How can a binder grip a surface where acidic and basic side chains crowd beside histidines and nonpolar patches? That is the problem posed by this largely helical site on a DUF2470 domain-containing protein from Actinomycetota. The binder is a nanobody, with binding loops called CDRs, and both chains are numbered sequentially rather than by an antibody scheme. Every structure and binding outcome described here is computed, not measured.

The target sequence: MSTPFTPEVVNAIKRHMNDDHSDDALLICKGLGGQPEATGATTTGVDAEAIEFAAVVGGRDVAVRVPWSTTLTERAQVRREVVRLYQEACAALGVPARGEH

The starting nanobody: EVQLVESGGGVVQPGGSLRLSCAASGFTLSYYAMYWYRQAAGIERELIASISRSGRADYVDSVKGRFTISRDNSENTMYLQMNSLRAEDTGLYYCARLKGLFADLDPDPSDKDYYWGQGTLVTVSS

Computed backbone of the complex, before any changes:
Amino acid sequence: MSTPFTPEVVNAIKRHMNDDHSDDALLICKGLGGQPEATGATTTGVDAEAIEFAAVVGGRDVAVRVPWSTTLTERAQVRREVVRLYQEACAALGVPARGEH
Amino acid sequence: EVQLVESGGGVVQPGGSLRLSCAASGFTLSYYAMYWYRQAAGIERELIASISRSGRADYVDSVKGRFTISRDNSENTMYLQMNSLRAEDTGLYYCARLKGLFADLDPDPSDKDYYWGQGTLVTVSS
Repeated sequence: MSTPFTPEVVNAIKRHMNDDHSDDALLICKGLGGQPEATGATTTGVDAEAIEFAAVVGGRDVAVRVPWSTTLTERAQVRREVVRLYQEACAALGVPARGEH
Repeated sequence: EVQLVESGGGVVQPGGSLRLSCAASGFTLSYYAMYWYRQAAGIERELIASISRSGRADYVDSVKGRFTISRDNSENTMYLQMNSLRAEDTGLYYCARLKGLFADLDPDPSDKDYYWGQGTLVTVSS
């Protein structure tokens, strides 16, 4: 097994995203995931190519897959890529990103 | 400026109770995951309890059932209720908040950076 995304790693990432970053996931779905009308988001998957969400649109779940900038080979790259996606989503939506100060 | 100030430490007999406070300023405490660490003499700080932004609390096995983490949004303060205290609970107790966006996603605890309080001393002795 050479993939950094074992089931245990994927579940840990999902748990952190869903416990502390569901509002940020929503911004990503709205700004980069093509779901500007979404009202909620749950992180449903992570692999070497992308992060996946279920966005709530009109009371239904819509699958959203947002690719990383490169194929990931290490778990540590996930944080850097999520920061990038969050910042790009905020820019696309015209809202200020956290951490500007 | 982000600041954390612990209080409520003291000397207590085994079996006793203490309530620690962590007063936050410079940020809204309930918008962040928050942590309690402790440090006994001669060892590194250890994580003992956390509360997520959503309010989910987690504990290490050695304190589970005896310690309760909570927060009071009106006071911008986090608490650690410590019951059934034991000699091995003696140490300096710190509250903490992670620095950096999405830092909770880093797999290595040594890569995580925190805002720390100054600590409050808990001594459990007969």

Each variant is built from and compared with the template, the best design so far.

What happens on changing arginine 53 to phenylalanine? In CDR2, the arginine lies against the target's Asp20 and forms a salt bridge with its Asp23. The variant scores below the template. Phenylalanine keeps the Asp20 contacts but cannot pair with Asp23, which probably explains the drop.

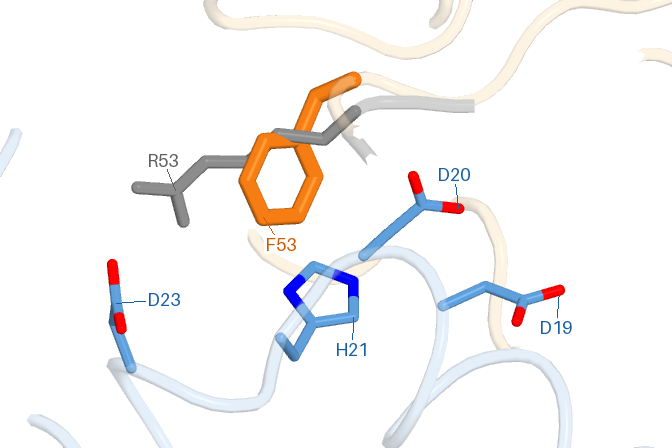
Arginine 53 (gray) to phenylalanine (orange), with target residues including Asp20 and Asp23 in blue. Dashes in these pictures mark polar contacts in a single prediction; the description keeps to bonds found in a majority of the models.

How does serine 54 to phenylalanine fare? This CDR2 serine shares a backbone hydrogen bond with the target's Asp19. The variant scores about level with the template, which is kept. The ring rests on Asp19, perhaps making up for the hydrogen bond, which disappears.

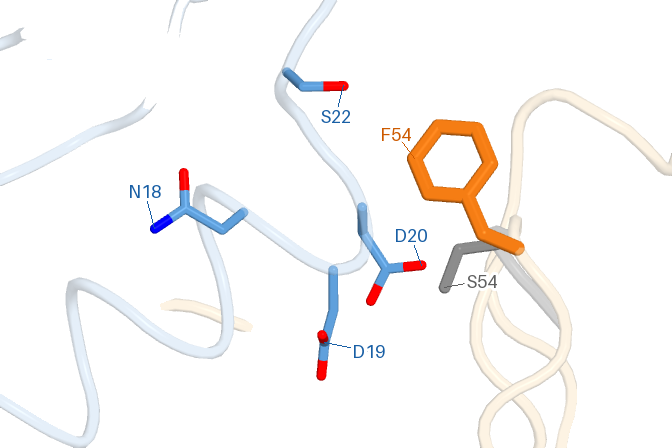
Serine 54 to phenylalanine, near the target's Asn18, Asp19 and Asp20.

What about leucine 101 to arginine, in CDR3? The leucine touches the target's Val83, Tyr86 and Arg98, and its backbone bonds to Arg79. This variant scores above the template and replaces it. Arginine forms a salt bridge with the target's Asp24 and a backbone hydrogen bond with its Glu100, apparently outweighing the like charge of Arg98 nearby.

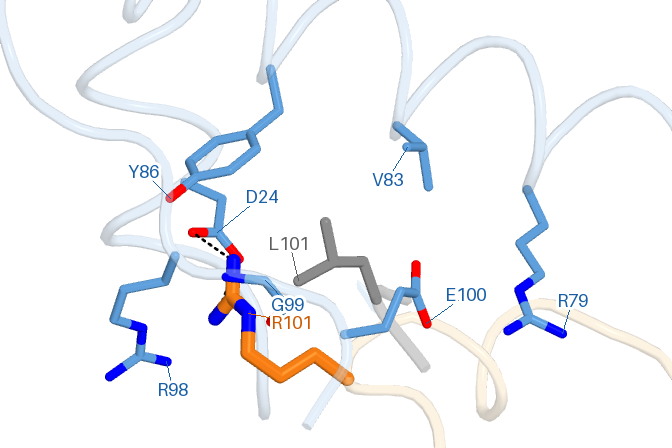
Leucine 101 to arginine, among the target's Asp24, Val83, Tyr86, Arg98 and Glu100.

What follows from serine 52 to arginine together with leucine 105 to tryptophan? The serine touches the target's Asp19, and the CDR3 leucine its Met17, Arg79 and Val82. The pair scores far below the template. Arginine gains a salt bridge with the target's Asp20, and tryptophan reaches further residues, including Ile13 and Val78. The added contacts do not explain the fall, though either larger side chain might crowd the site.

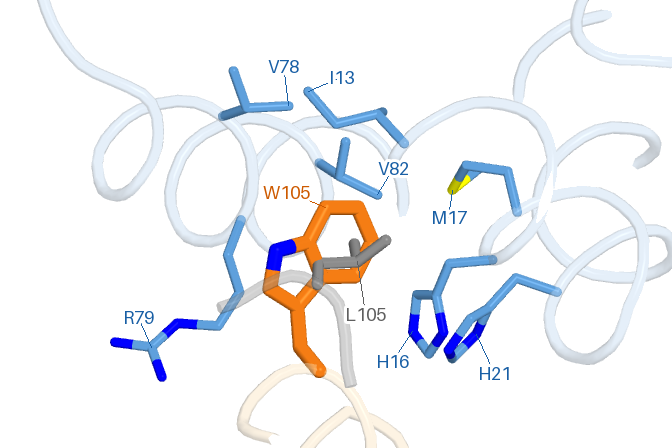
Leucine 105 to tryptophan, with the target's Ile13, Met17, Val78, Arg79 and Val82.

What if arginine 101 to leucine accompanies alanine 103 to arginine? The template's Arg101 pairs with the target's Asp24, while the alanine only grazes the target's Arg79. The result scores below the template. Leucine regains its nonpolar contacts without the salt bridge, and the new arginine sits against positively charged Arg79. Either could contribute.

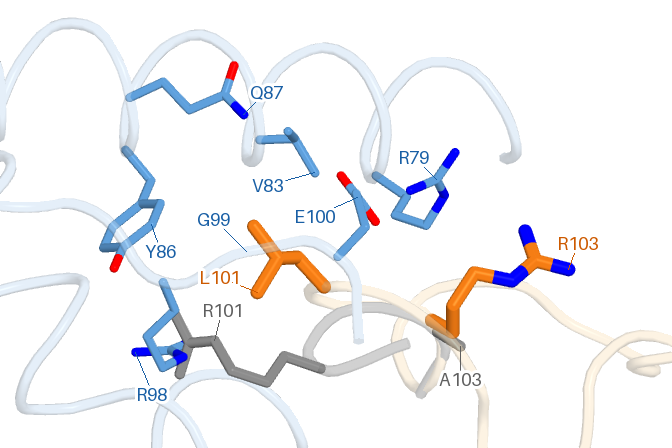
Arginine 101 to leucine and alanine 103 to arginine, near the target's Arg79, Val83 and Tyr86.

Does proline 107 to asparagine matter? This CDR3 proline leans on the target's Arg75. The two designs score much alike, and the template stays. Asparagine makes the same contact, suggesting that the proline ring is not essential.

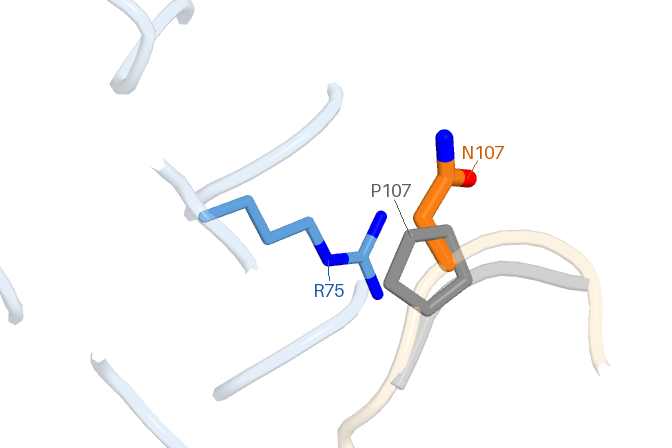
Proline 107 to asparagine, beside the target's Arg75.

Where does glycine 100 to lysine land? The glycine, in CDR3, hardly meets the target's Arg79 and Glu100. The variant scores roughly even with the template and is not adopted. Lysine lies against both residues, so attraction to one may offset repulsion from the other. The binder's Arg101 also gains a salt bridge with the target's Asp23, without evident net benefit.

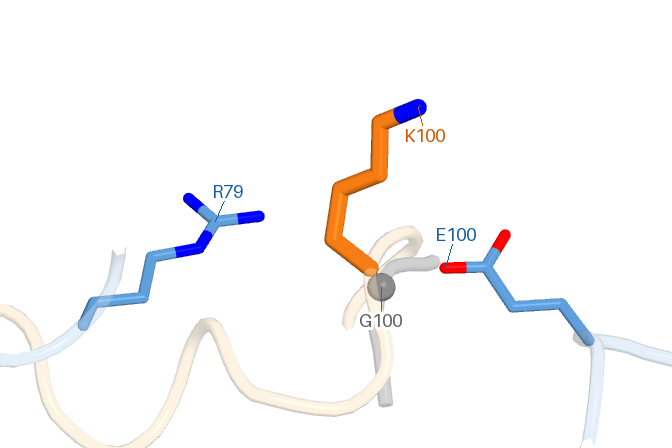
Glycine 100 to lysine, with the target's Arg79 and Glu100.

How do serine 52 to asparagine and aspartate 104 to histidine fare together? The serine rests on the target's Asp19, and the CDR3 aspartate hydrogen-bonds to its His16 and His21. They score below the template. Histidine bonds to the target's Asp20 and His21 but loses the bond to His16, while asparagine scarcely reaches Asp19. Either loss might be responsible.

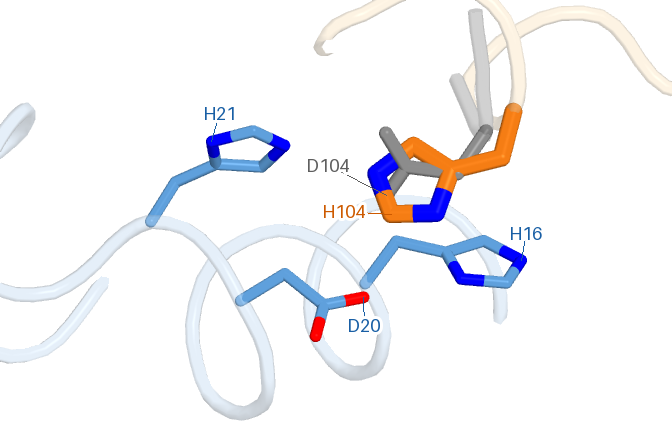
Aspartate 104 to histidine, with the target's His16, Asp20 and His21.

What comes of alanine 33 to leucine, in CDR1, with lysine 99 to arginine, in CDR3? The alanine only brushes the target's Asp20, and the lysine its Glu100 and His101. Scoring above the template, this variant takes its place. The backbone of Arg99 now hydrogen-bonds to the target's His101, while leucine remains at the fringe. That bond may help, but neither change can be credited alone.

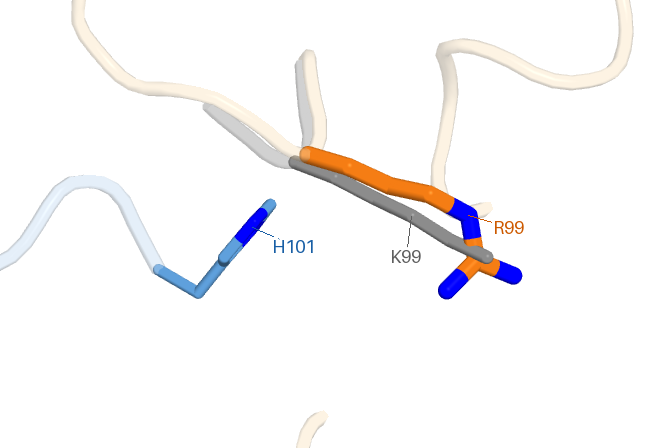
Lysine 99 to arginine, beside the target's His101.

What does arginine 101 to tyrosine do? Here the arginine pairs with the target's Asp24 and hydrogen-bonds to its Tyr86 and Glu100. The variant scores below the template. Tyrosine touches the target's His21 and hydrogen-bonds to its Asp24 and Arg98, but these bonds seem an incomplete substitute for a charge pair.

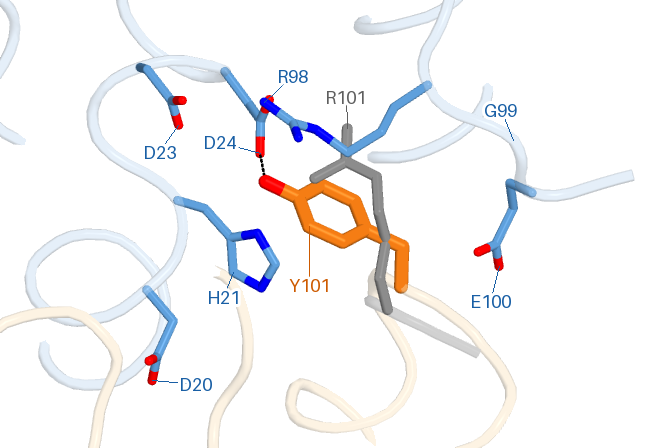
Arginine 101 to tyrosine, near the target's His21, Asp24 and Arg98.

And leucine 33 to proline? The leucine makes only glancing contact with the target's His16 and Asp20. Proline scores about level, so leucine stays. The ring settles against Asp20, and the similar outcome suggests that this position has no special need for leucine.

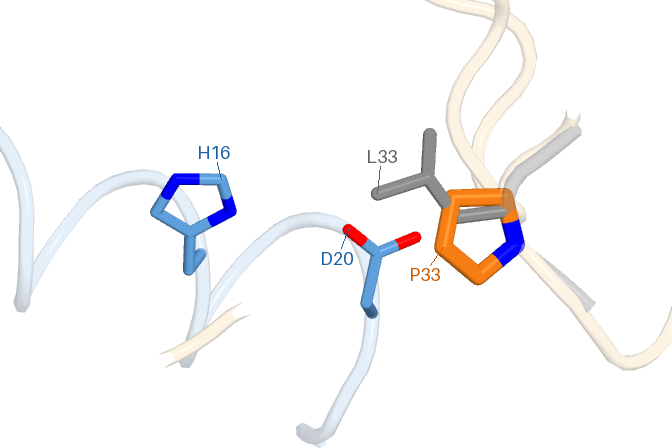
Leucine 33 to proline, with the target's His16 and Asp20.

How does glycine 100 to aspartate compare? The glycine still just skims the target's Arg79 and Glu100. This variant scores above the template and is carried forward. Aspartate forms a salt bridge with Arg79, although the binder's Arg101 loses its backbone bond to Glu100. Since lysine also reaches Arg79 without a gain, the negative charge is the likely advantage.

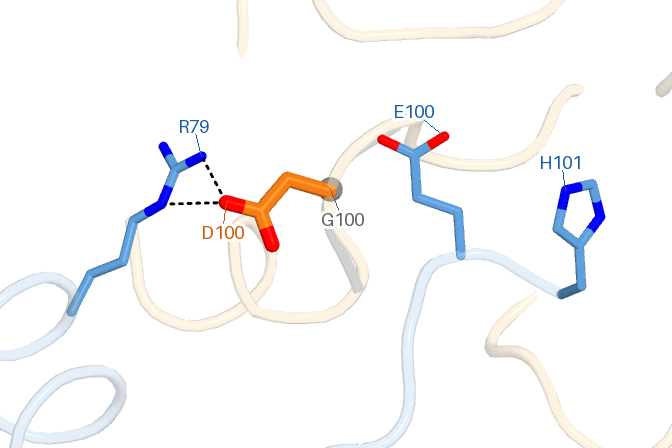
Glycine 100 to aspartate, near the target's Arg79, Glu100 and His101.

What is the effect of arginine 101 to asparagine? The arginine holds its salt bridge with the target's Asp24. The variant scores far below the template. Asparagine only grazes the target's His21, and the binder's Ser52 and Ser54 lose contacts with Asp19 on the target. Short and neutral, it offers neither arginine's charge nor the packing of leucine or tyrosine, which may unsettle CDR2 as well.

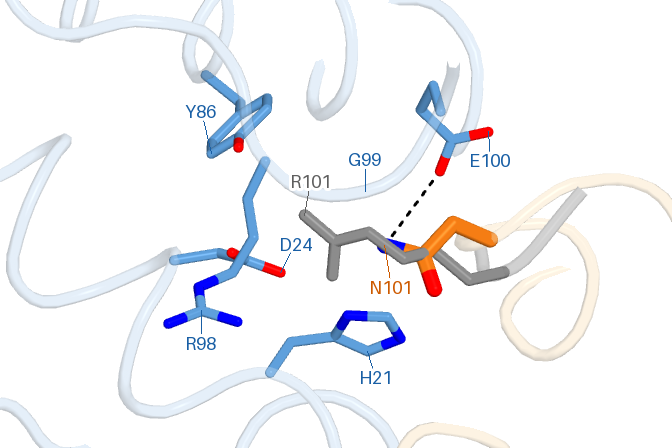
Arginine 101 to asparagine, with the target's His21, Asp24 and Arg98.

What happens with phenylalanine 102 to glutamine? This CDR3 ring nestles among the target's His21, Asp24, Val82, Val83 and Tyr86. Glutamine scores far below the template. Its placement is too uncertain for new contacts to be described, but a flexible polar side chain plausibly suits this partly nonpolar patch poorly.

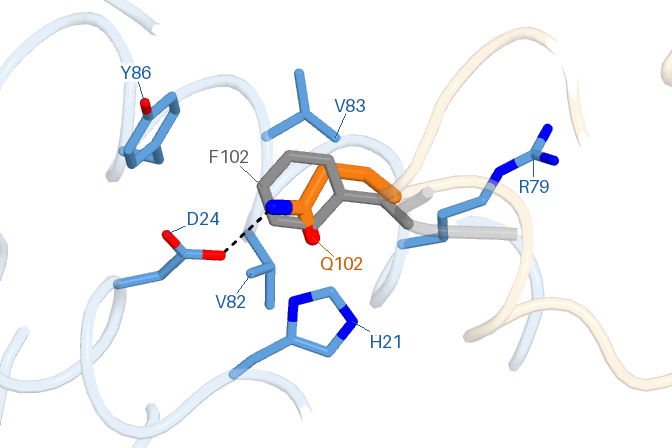
Phenylalanine 102 to glutamine, with the target's His21, Val82, Val83 and Tyr86.

What about aspartate 100 to proline plus phenylalanine 102 to tyrosine? The aspartate pairs with the target's Arg79, and the phenylalanine occupies the patch around its Val83 and Tyr86. Together the changes score far below the template. Proline touches Arg79 without a salt bridge, while tyrosine hydrogen-bonds to the target's Asp24 and loses contact with Tyr86. The missing charge, a stiffer loop or the added hydroxyl could each be costly.

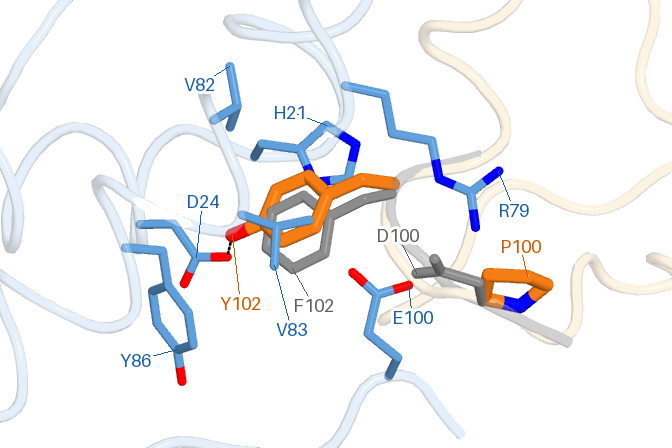
Aspartate 100 to proline and phenylalanine 102 to tyrosine, near the target's Asp24, Arg79 and Tyr86.

How does serine 54 to arginine fare alongside aspartate 104 to glutamate? The serine hydrogen-bonds to the target's Asp19, and the aspartate to its His16 and His21. This combination scores far below the template. Arginine gives up the Asp19 bonds, glutamate keeps only the bond to His21, and the binder's Ser52 and Arg56 lose packing contacts. Longer side chains may fit these spots poorly, though the two effects cannot be separated.

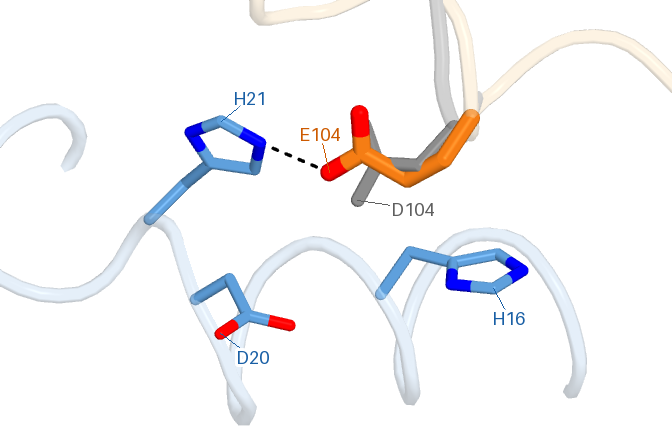
Aspartate 104 to glutamate, with the target's His16, Asp20 and His21.

The best design carries alanine 33 to leucine, lysine 99 to arginine, glycine 100 to aspartate and leucine 101 to arginine. It scores far above the starting nanobody, and its interface is predicted with confidence.

Its sequence: EVQLVESGGGVVQPGGSLRLSCAASGFTLSYYLMYWYRQAAGIERELIASISRSGRADYVDSVKGRFTISRDNSENTMYLQMNSLRAEDTGLYYCARLRDRFADLDPDPSDKDYYWGQGTLVTVSS

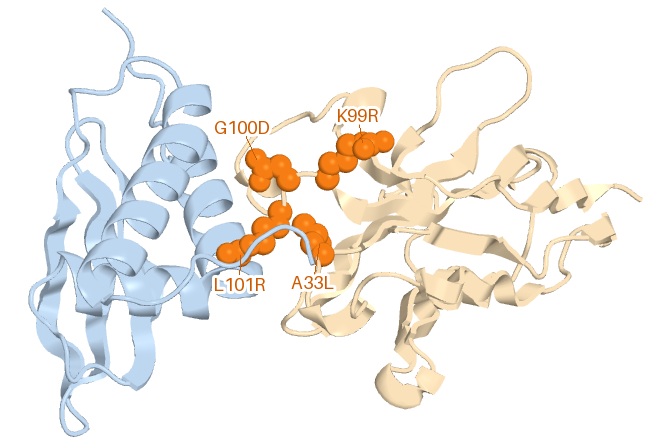
The final complex, with the target pale blue, the binder pale orange and the changed side chains as orange spheres.

Against this target, the predictions favor a nonpolar center in CDR3 surrounded by matched charges. The binder's Phe102 covers the target's Val82, Val83 and Tyr86, and its Leu105 meets the target's Met17. Arginines at binder positions 53 and 101 pair with the target's Asp23 and Asp24, while aspartates at 100 and 106 pair with its Arg79. Short polar residues appear to suit binder positions 52 and 104, facing the target's Asp19 and its histidines respectively, although that evidence comes from paired changes, as does the support for the binder's Arg99. Binder positions 33, 54 and 107 each tolerate at least one substitution.

The predictions disfavor removing the charge at binder position 53 or 101 and replacing the ring at 102 with glutamine. Less certainly, they disfavor tyrosine at 102, arginine at 103 and larger side chains at 52, 104 or 105. Well-placed charge pairs seem to do more for predicted binding here than extra contact alone.